Biochemist: The target is a BLUF domain-containing protein from Aequorivita: MNDLGLITRGFFYLYIRMEHTICYLSKEAEALKDSELESLFKFIVAMNPTLNISGALLYNNNFFLQVLEGKKEIIKELFAKIRKDKRHKDILMILDQKIENRIFENYEANFSIMKTKKDIEKLNTYLSHYDFENKYPKNIKTLIEPFLL

The starting binder is a nanobody: ELQLVESGGGLVQAGGSLTVSCAASGRIDGYNFIGWSRQAPGKERELVAGILMNRIPIYADSVKGRFTISRDNAKNTLYLQMNSLKPEDTAMYYCAAGTFTLYSRSFLDDIDYWGQGTQVTVSG

Structure prediction before any mutation:
């Protein structure tokens, strides 16, 4: 049981990944062109999976709501770049915390851009399958409510 | 009609702490946001912190980790504990309540009620 090979493999499996979420609201910067938005969305969809980041970006032609899930160091580094991005302003931090389990890892290819009420209704239905006592998905479901009005 | 009255502002040295309070007269549970904004001299008013959807604390990026918002429902009072204060935190601090729809051009456009403000001055 305690030979060196078994201990090494056991140590590897006991190493727990730090799962973390950052969730924020921000205001779209003035005068964004449709082409700038399309470039942003294509970049996010392409890059976030390569960094093993899951989540969603909701956009209602006015505000961004983004949920990022991943390794703490990676999403904090990404958020540092997001903080400096001139395509939005007035960032409001909502979540910056450890999570036990991701909720977007099995949703819409792990990261999705949601621009329509139907996109957001679909997410709302997905989140309804989580236990009411699970605080993290409950918080996300609460946060998307203004987008459904 | 909801009225909001701030108190607790004052002069504090950089690195210091201060708590400001907002006493509400009237029902605040009909609004999905209650919180604080600030206006520094020569600057536009900005949202600082609040409680969204009656449950979720939110913070401007510039104050996250230094400021803590809380509410005492029995006293109908909102608190902002400000730690590690910097000269750039100097501003008039306003209590605010409203209904965020996220379709206005600014978070502040959705504010229905403002307090009169309490001055916070950070020296050093």
């Amino acid at each position: 049981m305690n030979d060196l090979g078994l201990i090494t493999r056991g140590f590897f499996y006991l190493y727990i990944r730090m799962e973390h979420t950052i969730c924020y609201l921000s205001k779209e910067a003035e005068a964004l062109k449709d082409s700038e938005l399309e470039s942003l969305f294509k970049f996010i969809v392409a890059m976030n999976p390569t960094l093993n980041i899951s989540g969603a970006l909701l956009y209602n032609n006015n505000f961004f709501l983004q949920v990022l899930e991943g390794k703490k160091e990676i999403i904090k580094e990404l958020f540092a770049k997001i903080r400096k991005d001139k395509r939005h302003k007035d960032i409001l931090m909502i979540l910056d915390q450890k999570i036990e389990n991701r909720i977007f890892e099995n949703y819409e290819a792990n990261f999705s851009i949601m621009k329509t009420k139907k996109d957001i209704e679909k997410l709302n239905t997905y989140l309804s399958h989580y236990d009411f006592e699970n605080k993290y998905p409950k918080n996300i479901k609460t946060l998307i409510e203004p987008f459904l009005l | 009609e909801l009225q909001l009255v701030e108190s607790g502002g004052g002069l504090v040295q950089a690195g210091g702490s201060l708590t400001v309070s907002c006493a509400a007269s009237g029902r605040i549970d009909g609004y999905n946001f209650i919180g604080w904004s600030r206006q520094a001299p020569g600057k536009e008013r900005e949202l600082v912190a609040g409680i969204l959807m009656n449950r979720i604390p939110i913070y401007a990026d510039s104050v996250k980790g230094r400021f803590t918002i809380s509410r005492d429902n029995a006293k109908n009072t909102l608190y902002l504990q400000m730690n590690s204060l910097k000269p750039e935190d100097t501003a008039m601090y306003y209590c605010a309540a409203g209904t965020f729809t996220l379709y206005s051009r600014s978070f502040l456009d959705d504010i229905d009620y403002w307090g009169q403000g309490t001055q916070v001055t950070v020296s050093g």

Numbering runs sequentially along each chain. Where is the site?

Structural biologist: It spans strands, helices and loops, with a hydrophobic patch around the target's Leu25, Phe63 and Phe147. All structures and binding effects here are computed, not measured.

Biochemist: The binder's Phe107 rests on target Leu25, Phe63 and Leu92. How does tyrosine in its place alter the interaction?

Structural biologist: The predicted interaction is essentially unaltered. Tyrosine keeps that packing and hydrogen-bonds to the target backbone, but binder Ser104 loses a bond, perhaps offsetting this. Only improvements enter the parent sequence, our best so far, so phenylalanine stays.

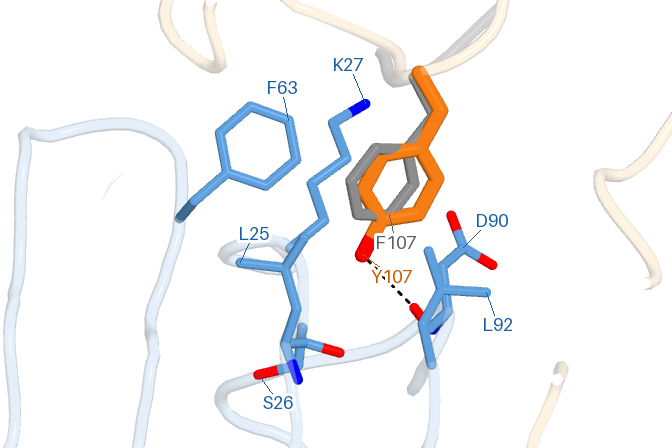
Tyrosine (orange) in place of Phe107 (gray), near target Leu25, Phe63, Asp90 and Leu92 (blue). The close-ups each come from a single predicted structure, whose polar contacts are dashed; the discussion ignores those that don't recur across predictions.

Biochemist: Binder Ile56 touches target Asn139, Thr142 and Leu143; Tyr103 meets target Asn60, Asn62 and Phe147; Ser104 bonds to that same Asn62. True or false: threonine, tryptophan and glycine in their respective places would cost binding.

Structural biologist: True, predicted binding falls steeply. No reliable pose emerges, and no single change can be blamed.

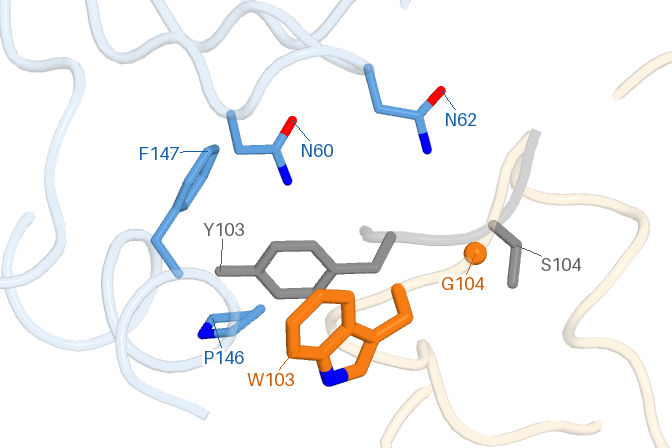
Tryptophan and glycine in place of Tyr103 and Ser104, overlaid on the parent's pose near target Asn60 and Asn62.

Biochemist: Weaker or stronger: just arginine in place of Tyr103, beside target Asn60, Asn62 and Phe147?

Structural biologist: Far stronger, by prediction, and this becomes the parent sequence. Arginine hydrogen-bonds to the backbone of target Leu149, the chain's last residue, whose carboxylate may welcome a positive charge.

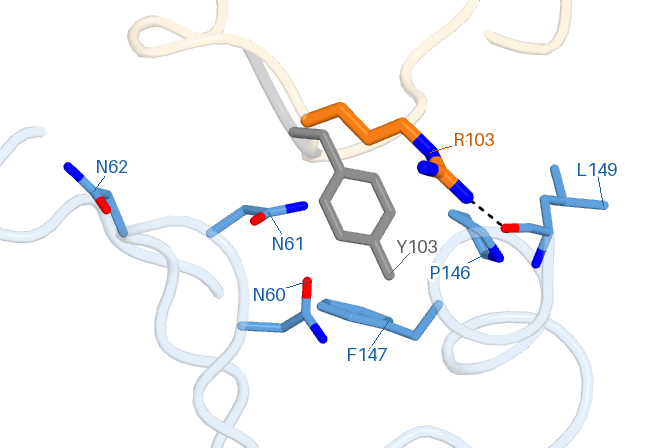
Arginine in place of Tyr103, near target Asn60, Phe147 and Leu149.

Biochemist: What does asparagine do in place of Met53, which lies against target Thr142 and Pro146?

Structural biologist: It leaves modelled binding about level. Only the Thr142 contact remains, suggesting that methionine's extra reach adds little.

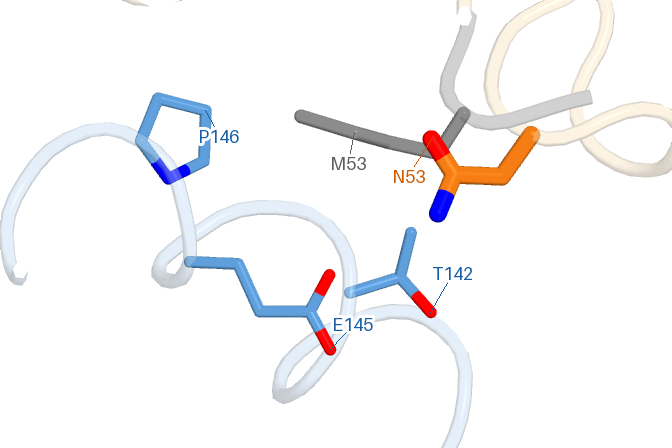
Asparagine in place of Met53, near target Thr142 and Pro146.

Biochemist: Binder Thr101 grazes target Pro146, Leu102 sits in the hydrophobic patch, and Arg103 holds the target's end. Would tryptophans in place of the first two, with tyrosine in place of Arg103, cost binding?

Structural biologist: Yes, a large loss is predicted, with no dependable pose. Giving up arginine probably contributes, and the tryptophans may crowd the site, but their effects aren't separated.

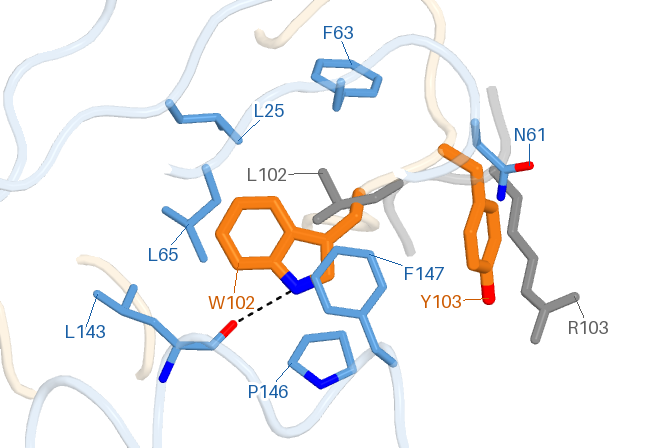
Tryptophan and tyrosine in place of Leu102 and Arg103, near target Leu25, Phe63 and Phe147.

Biochemist: Binder Arg55 hydrogen-bonds to target Lys138, Asn139 and Thr142, despite the lysine's like charge. Weaker or stronger with phenylalanine in its place?

Structural biologist: Much weaker in the prediction, and the pose is uncertain. A likely reason is that the ring cannot supply those hydrogen bonds.

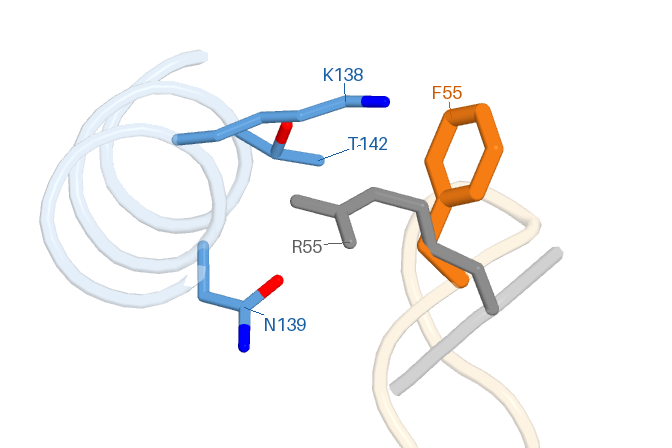
Phenylalanine in place of Arg55, near target Lys138, Asn139 and Thr142.

Biochemist: How does tryptophan in place of Ile56, against target Asn139, Thr142 and Leu143, affect the interaction?

Structural biologist: The computed interaction is greatly diminished. Tryptophan additionally reaches target Ile94, but binder Tyr59 loses its backbone bond to target Met93. The bulk may push neighbouring contacts apart.

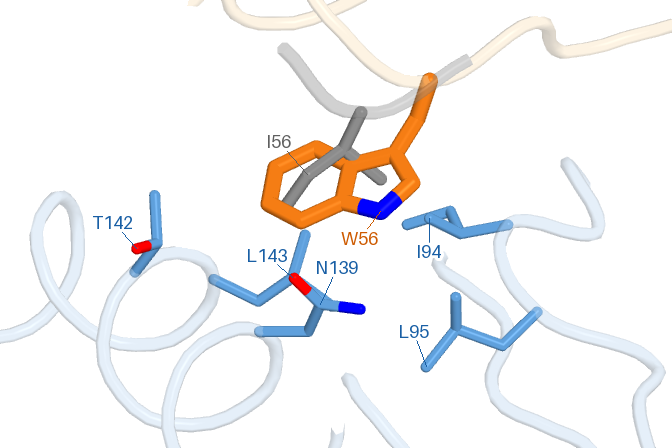
Tryptophan in place of Ile56, near target Ile94, Asn139 and Leu143.

Biochemist: True or false: asparagine in place of Arg55, the partner of target Lys138, Asn139 and Thr142, would cost binding.

Structural biologist: True, binding is predicted to drop. Asparagine makes no lasting contact, and binder Met53 loses its packing. Though polar, asparagine is probably too short.

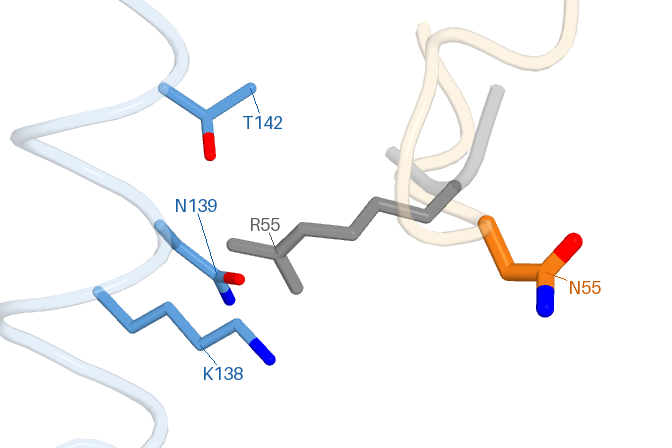
Asparagine in place of Arg55, near target Lys138, Asn139 and Thr142.

Biochemist: Weaker or stronger: threonine in place of Arg105, whose backbone bonds to target Lys27?

Structural biologist: Weaker, as modelled. That bond survives, so the contacts don't explain the loss.

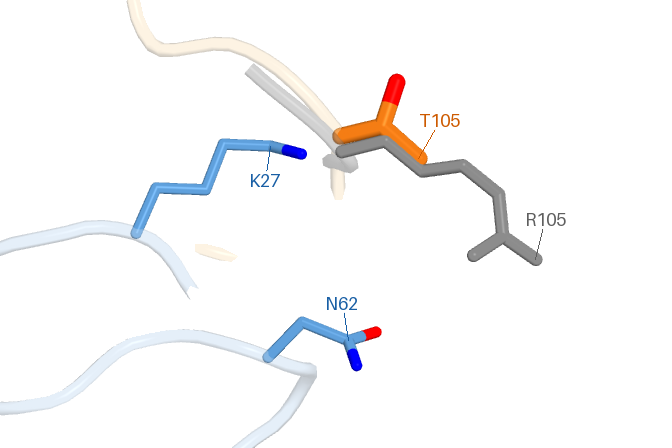
Threonine in place of Arg105, near target Lys27 and Asn62.

Biochemist: What happens with tryptophan in place of Arg103, which bonds to target Leu149?

Structural biologist: The predicted interaction is sharply diminished. The ring lies against target Asn60 and Phe147, which apparently cannot compensate for arginine's charge and polar reach.

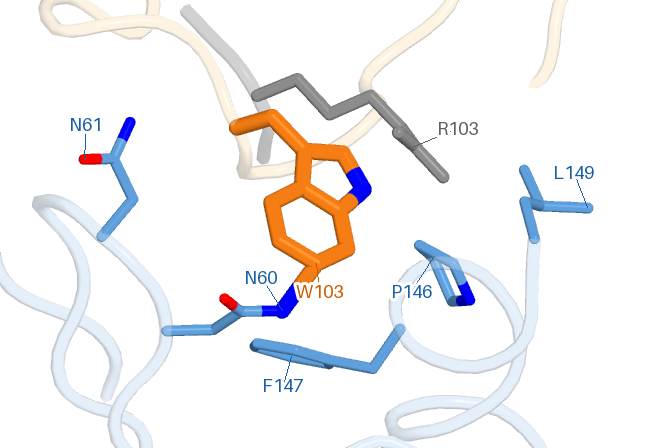
Tryptophan in place of Arg103, near target Asn60, Phe147 and Leu149.

Biochemist: Binder Leu102 nestles among target Leu25, Phe63, Pro146 and Phe147, its backbone bonded to target Asn61. Would tyrosine in its place cost binding?

Structural biologist: No, it gains predicted binding and joins the parent sequence. The Asn61 bond goes, as does Arg103's bond to the target's end, but the ring keeps the same hydrophobic partners and may cover them more fully.

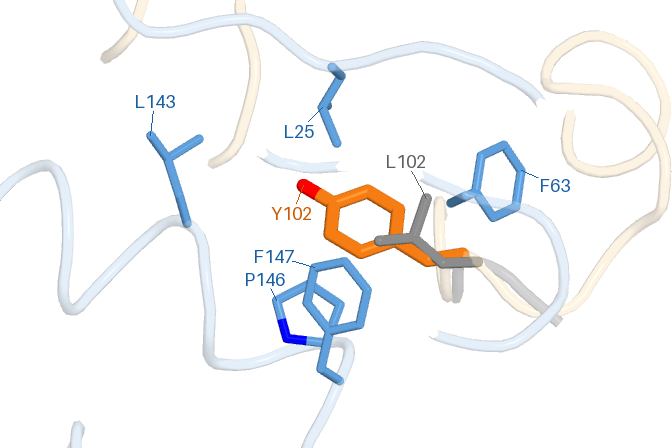
Tyrosine in place of Leu102, near target Leu25, Phe63, Pro146 and Phe147.

Biochemist: Weaker or stronger: glycine in place of Ser104, which now only brushes target Lys27, Asn61 and Phe63?

Structural biologist: Neither, by prediction, so serine stays. Glycine gains a backbone bond to Lys27 while binder Arg105 loses its own, plausibly an even trade.

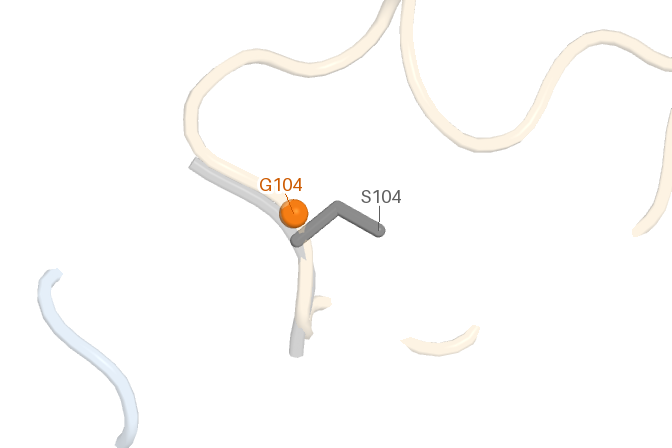
Glycine in place of Ser104, with no target residue near enough to show.

Biochemist: How does histidine in place of Tyr102, on the hydrophobic patch, alter the interaction?

Structural biologist: Modelled binding is greatly diminished. The packing disappears, leaving a backbone bond to target Asn62. This smaller, more polar ring probably suits the greasy surface poorly.

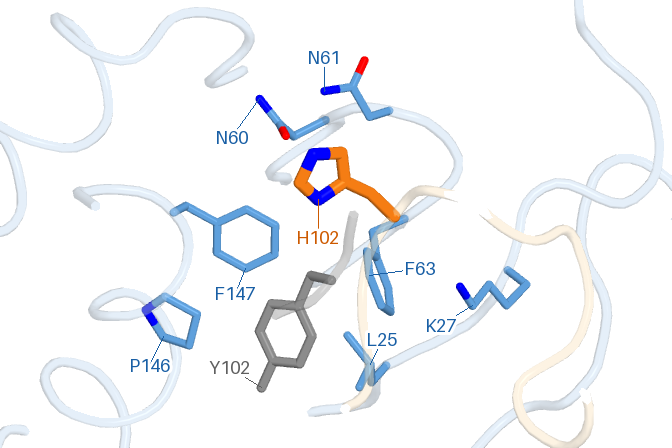
Histidine in place of Tyr102, near target Leu25, Phe63 and Phe147.

Biochemist: Binder Met53 touches target Thr142 and Pro146, Tyr102 covers the patch, and Ser104 makes only glancing contact. True or false: asparagine, leucine and glycine in their respective places would cost binding.

Structural biologist: False; predicted binding improves, and this variant becomes the parent sequence. Asn53 keeps target Thr142, Leu102 occupies the patch, and the backbones of Leu102 and Gly104 bond to target Asn61. Binder Leu52 and Ile58 also gain packing. Asparagine and glycine were each neutral alone, and leucine previously trailed tyrosine, so the changes seem to act together, perhaps by resettling the loops.

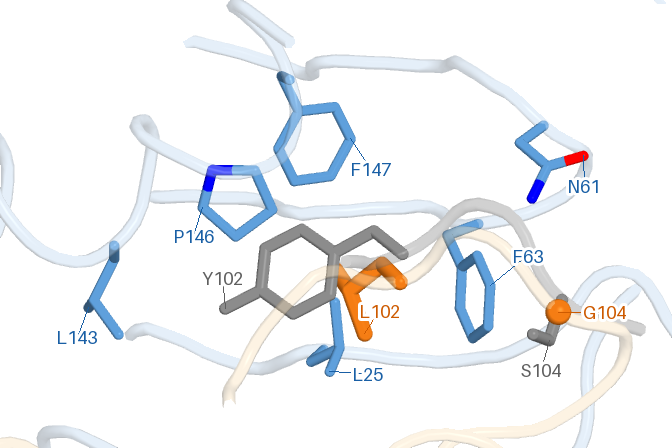
Leucine and glycine in place of Tyr102 and Ser104, near target Leu25, Asn61 and Phe63.

Biochemist: Weaker or stronger: arginine in place of Ile58, which leans on target Leu92 and Ile94?

Structural biologist: Far weaker, as computed, with no trustworthy pose. Burying a charge against that hydrophobic strand is probably costly.

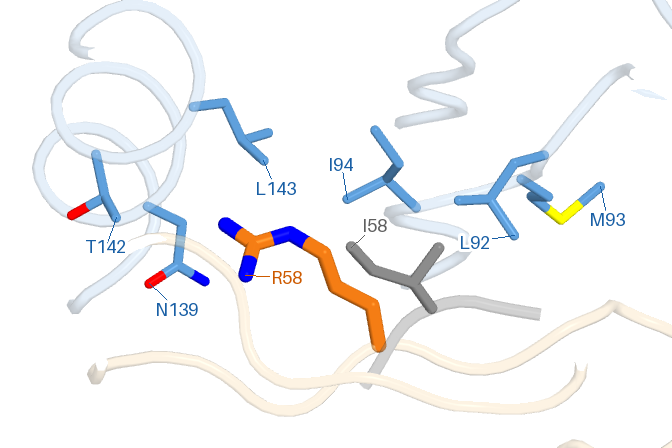
Arginine in place of Ile58, near target Leu92 and Ile94.

Biochemist: What is the effect of isoleucine in place of Thr101, which skims target Pro146 and Leu149?

Structural biologist: The predicted interaction hardly moves, so threonine stays. Isoleucine settles against Leu149, but the loop loses its backbone bonds to target Asn61, possibly cancelling the benefit.

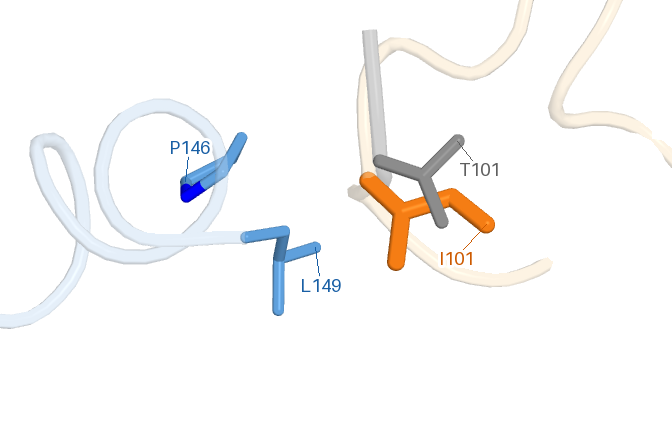
Isoleucine in place of Thr101, near target Pro146 and Leu149.

Biochemist: Binder Arg55 and Ile56 both engage target Asn139 and Thr142, and Gly104 bonds to target Asn61. Would asparagine in place of Arg55, with tyrosines in place of the other two, cost binding?

Structural biologist: Yes, a great deal, by prediction. Tyr56 hydrogen-bonds to target Asn139, but Asn55 has no stable partner and Tyr104 scarcely meets the target. Asparagine already hurt on its own; the tyrosines' share is unclear.

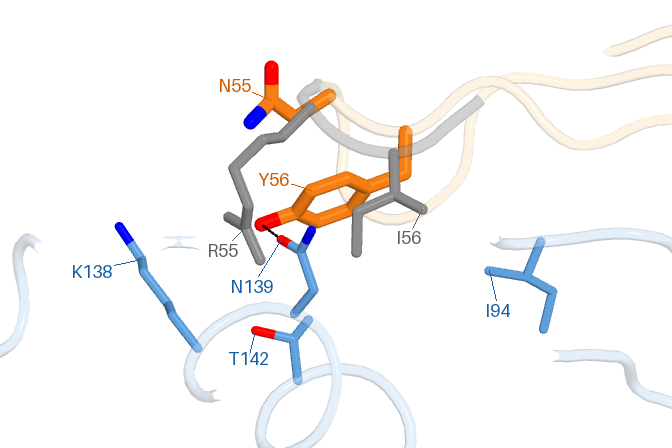
Asparagine and tyrosine in place of Arg55 and Ile56, near target Lys138, Asn139 and Thr142.

Biochemist: Weaker or stronger: leucine in place of Thr101, at the fringe of target Pro146 and Leu149?

Structural biologist: Neither, as modelled, and it isn't kept. Leucine touches them just as lightly, suggesting a peripheral position.

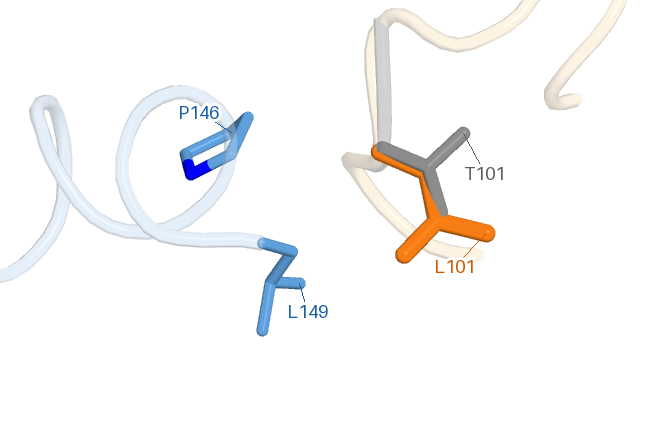
Leucine in place of Thr101, near target Pro146 and Leu149.

Biochemist: Which design is best overall?

Structural biologist: The one with asparagine in place of Met53, arginine in place of Tyr103 and glycine in place of Ser104. Its interface is confidently modelled, and its predicted binding is far better than the start's: ELQLVESGGGLVQAGGSLTVSCAASGRIDGYNFIGWSRQAPGKERELVAGILNNRIPIYADSVKGRFTISRDNAKNTLYLQMNSLKPEDTAMYYCAAGTFTLRGRSFLDDIDYWGQGTQVTVSG

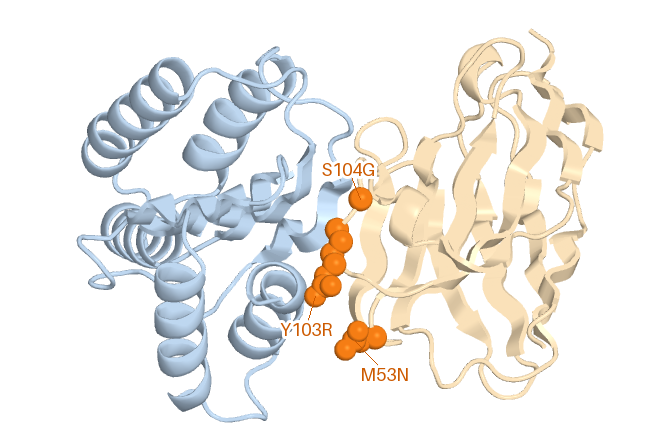
The final complex, with the target pale blue, the binder pale orange and the changed side chains as orange spheres.

Biochemist: So what does this target want from a binder?

Structural biologist: In CDR3, the predictions favor arginine at 103, near the target's end, and leucine or tyrosine at 102, covering the hydrophobic patch alongside binder Phe100. Leucine does best when combined with Asn53 and Gly104. In CDR2, they favor long, hydrogen-bonding Arg55 facing target Asn139 and Thr142, with compact hydrophobic isoleucines at 56 and 58. Binder Tyr59 and Asp61 pair with the target backbone, and Asp61 forms a salt bridge to target Arg83, though no variant tests either position.

Binder positions 53, 101 and 107 tolerate the changes tried. The predictions argue against aromatics at 103, histidine at 102, phenylalanine or asparagine at 55, tryptophan at 56, arginine at 58 and threonine at 105.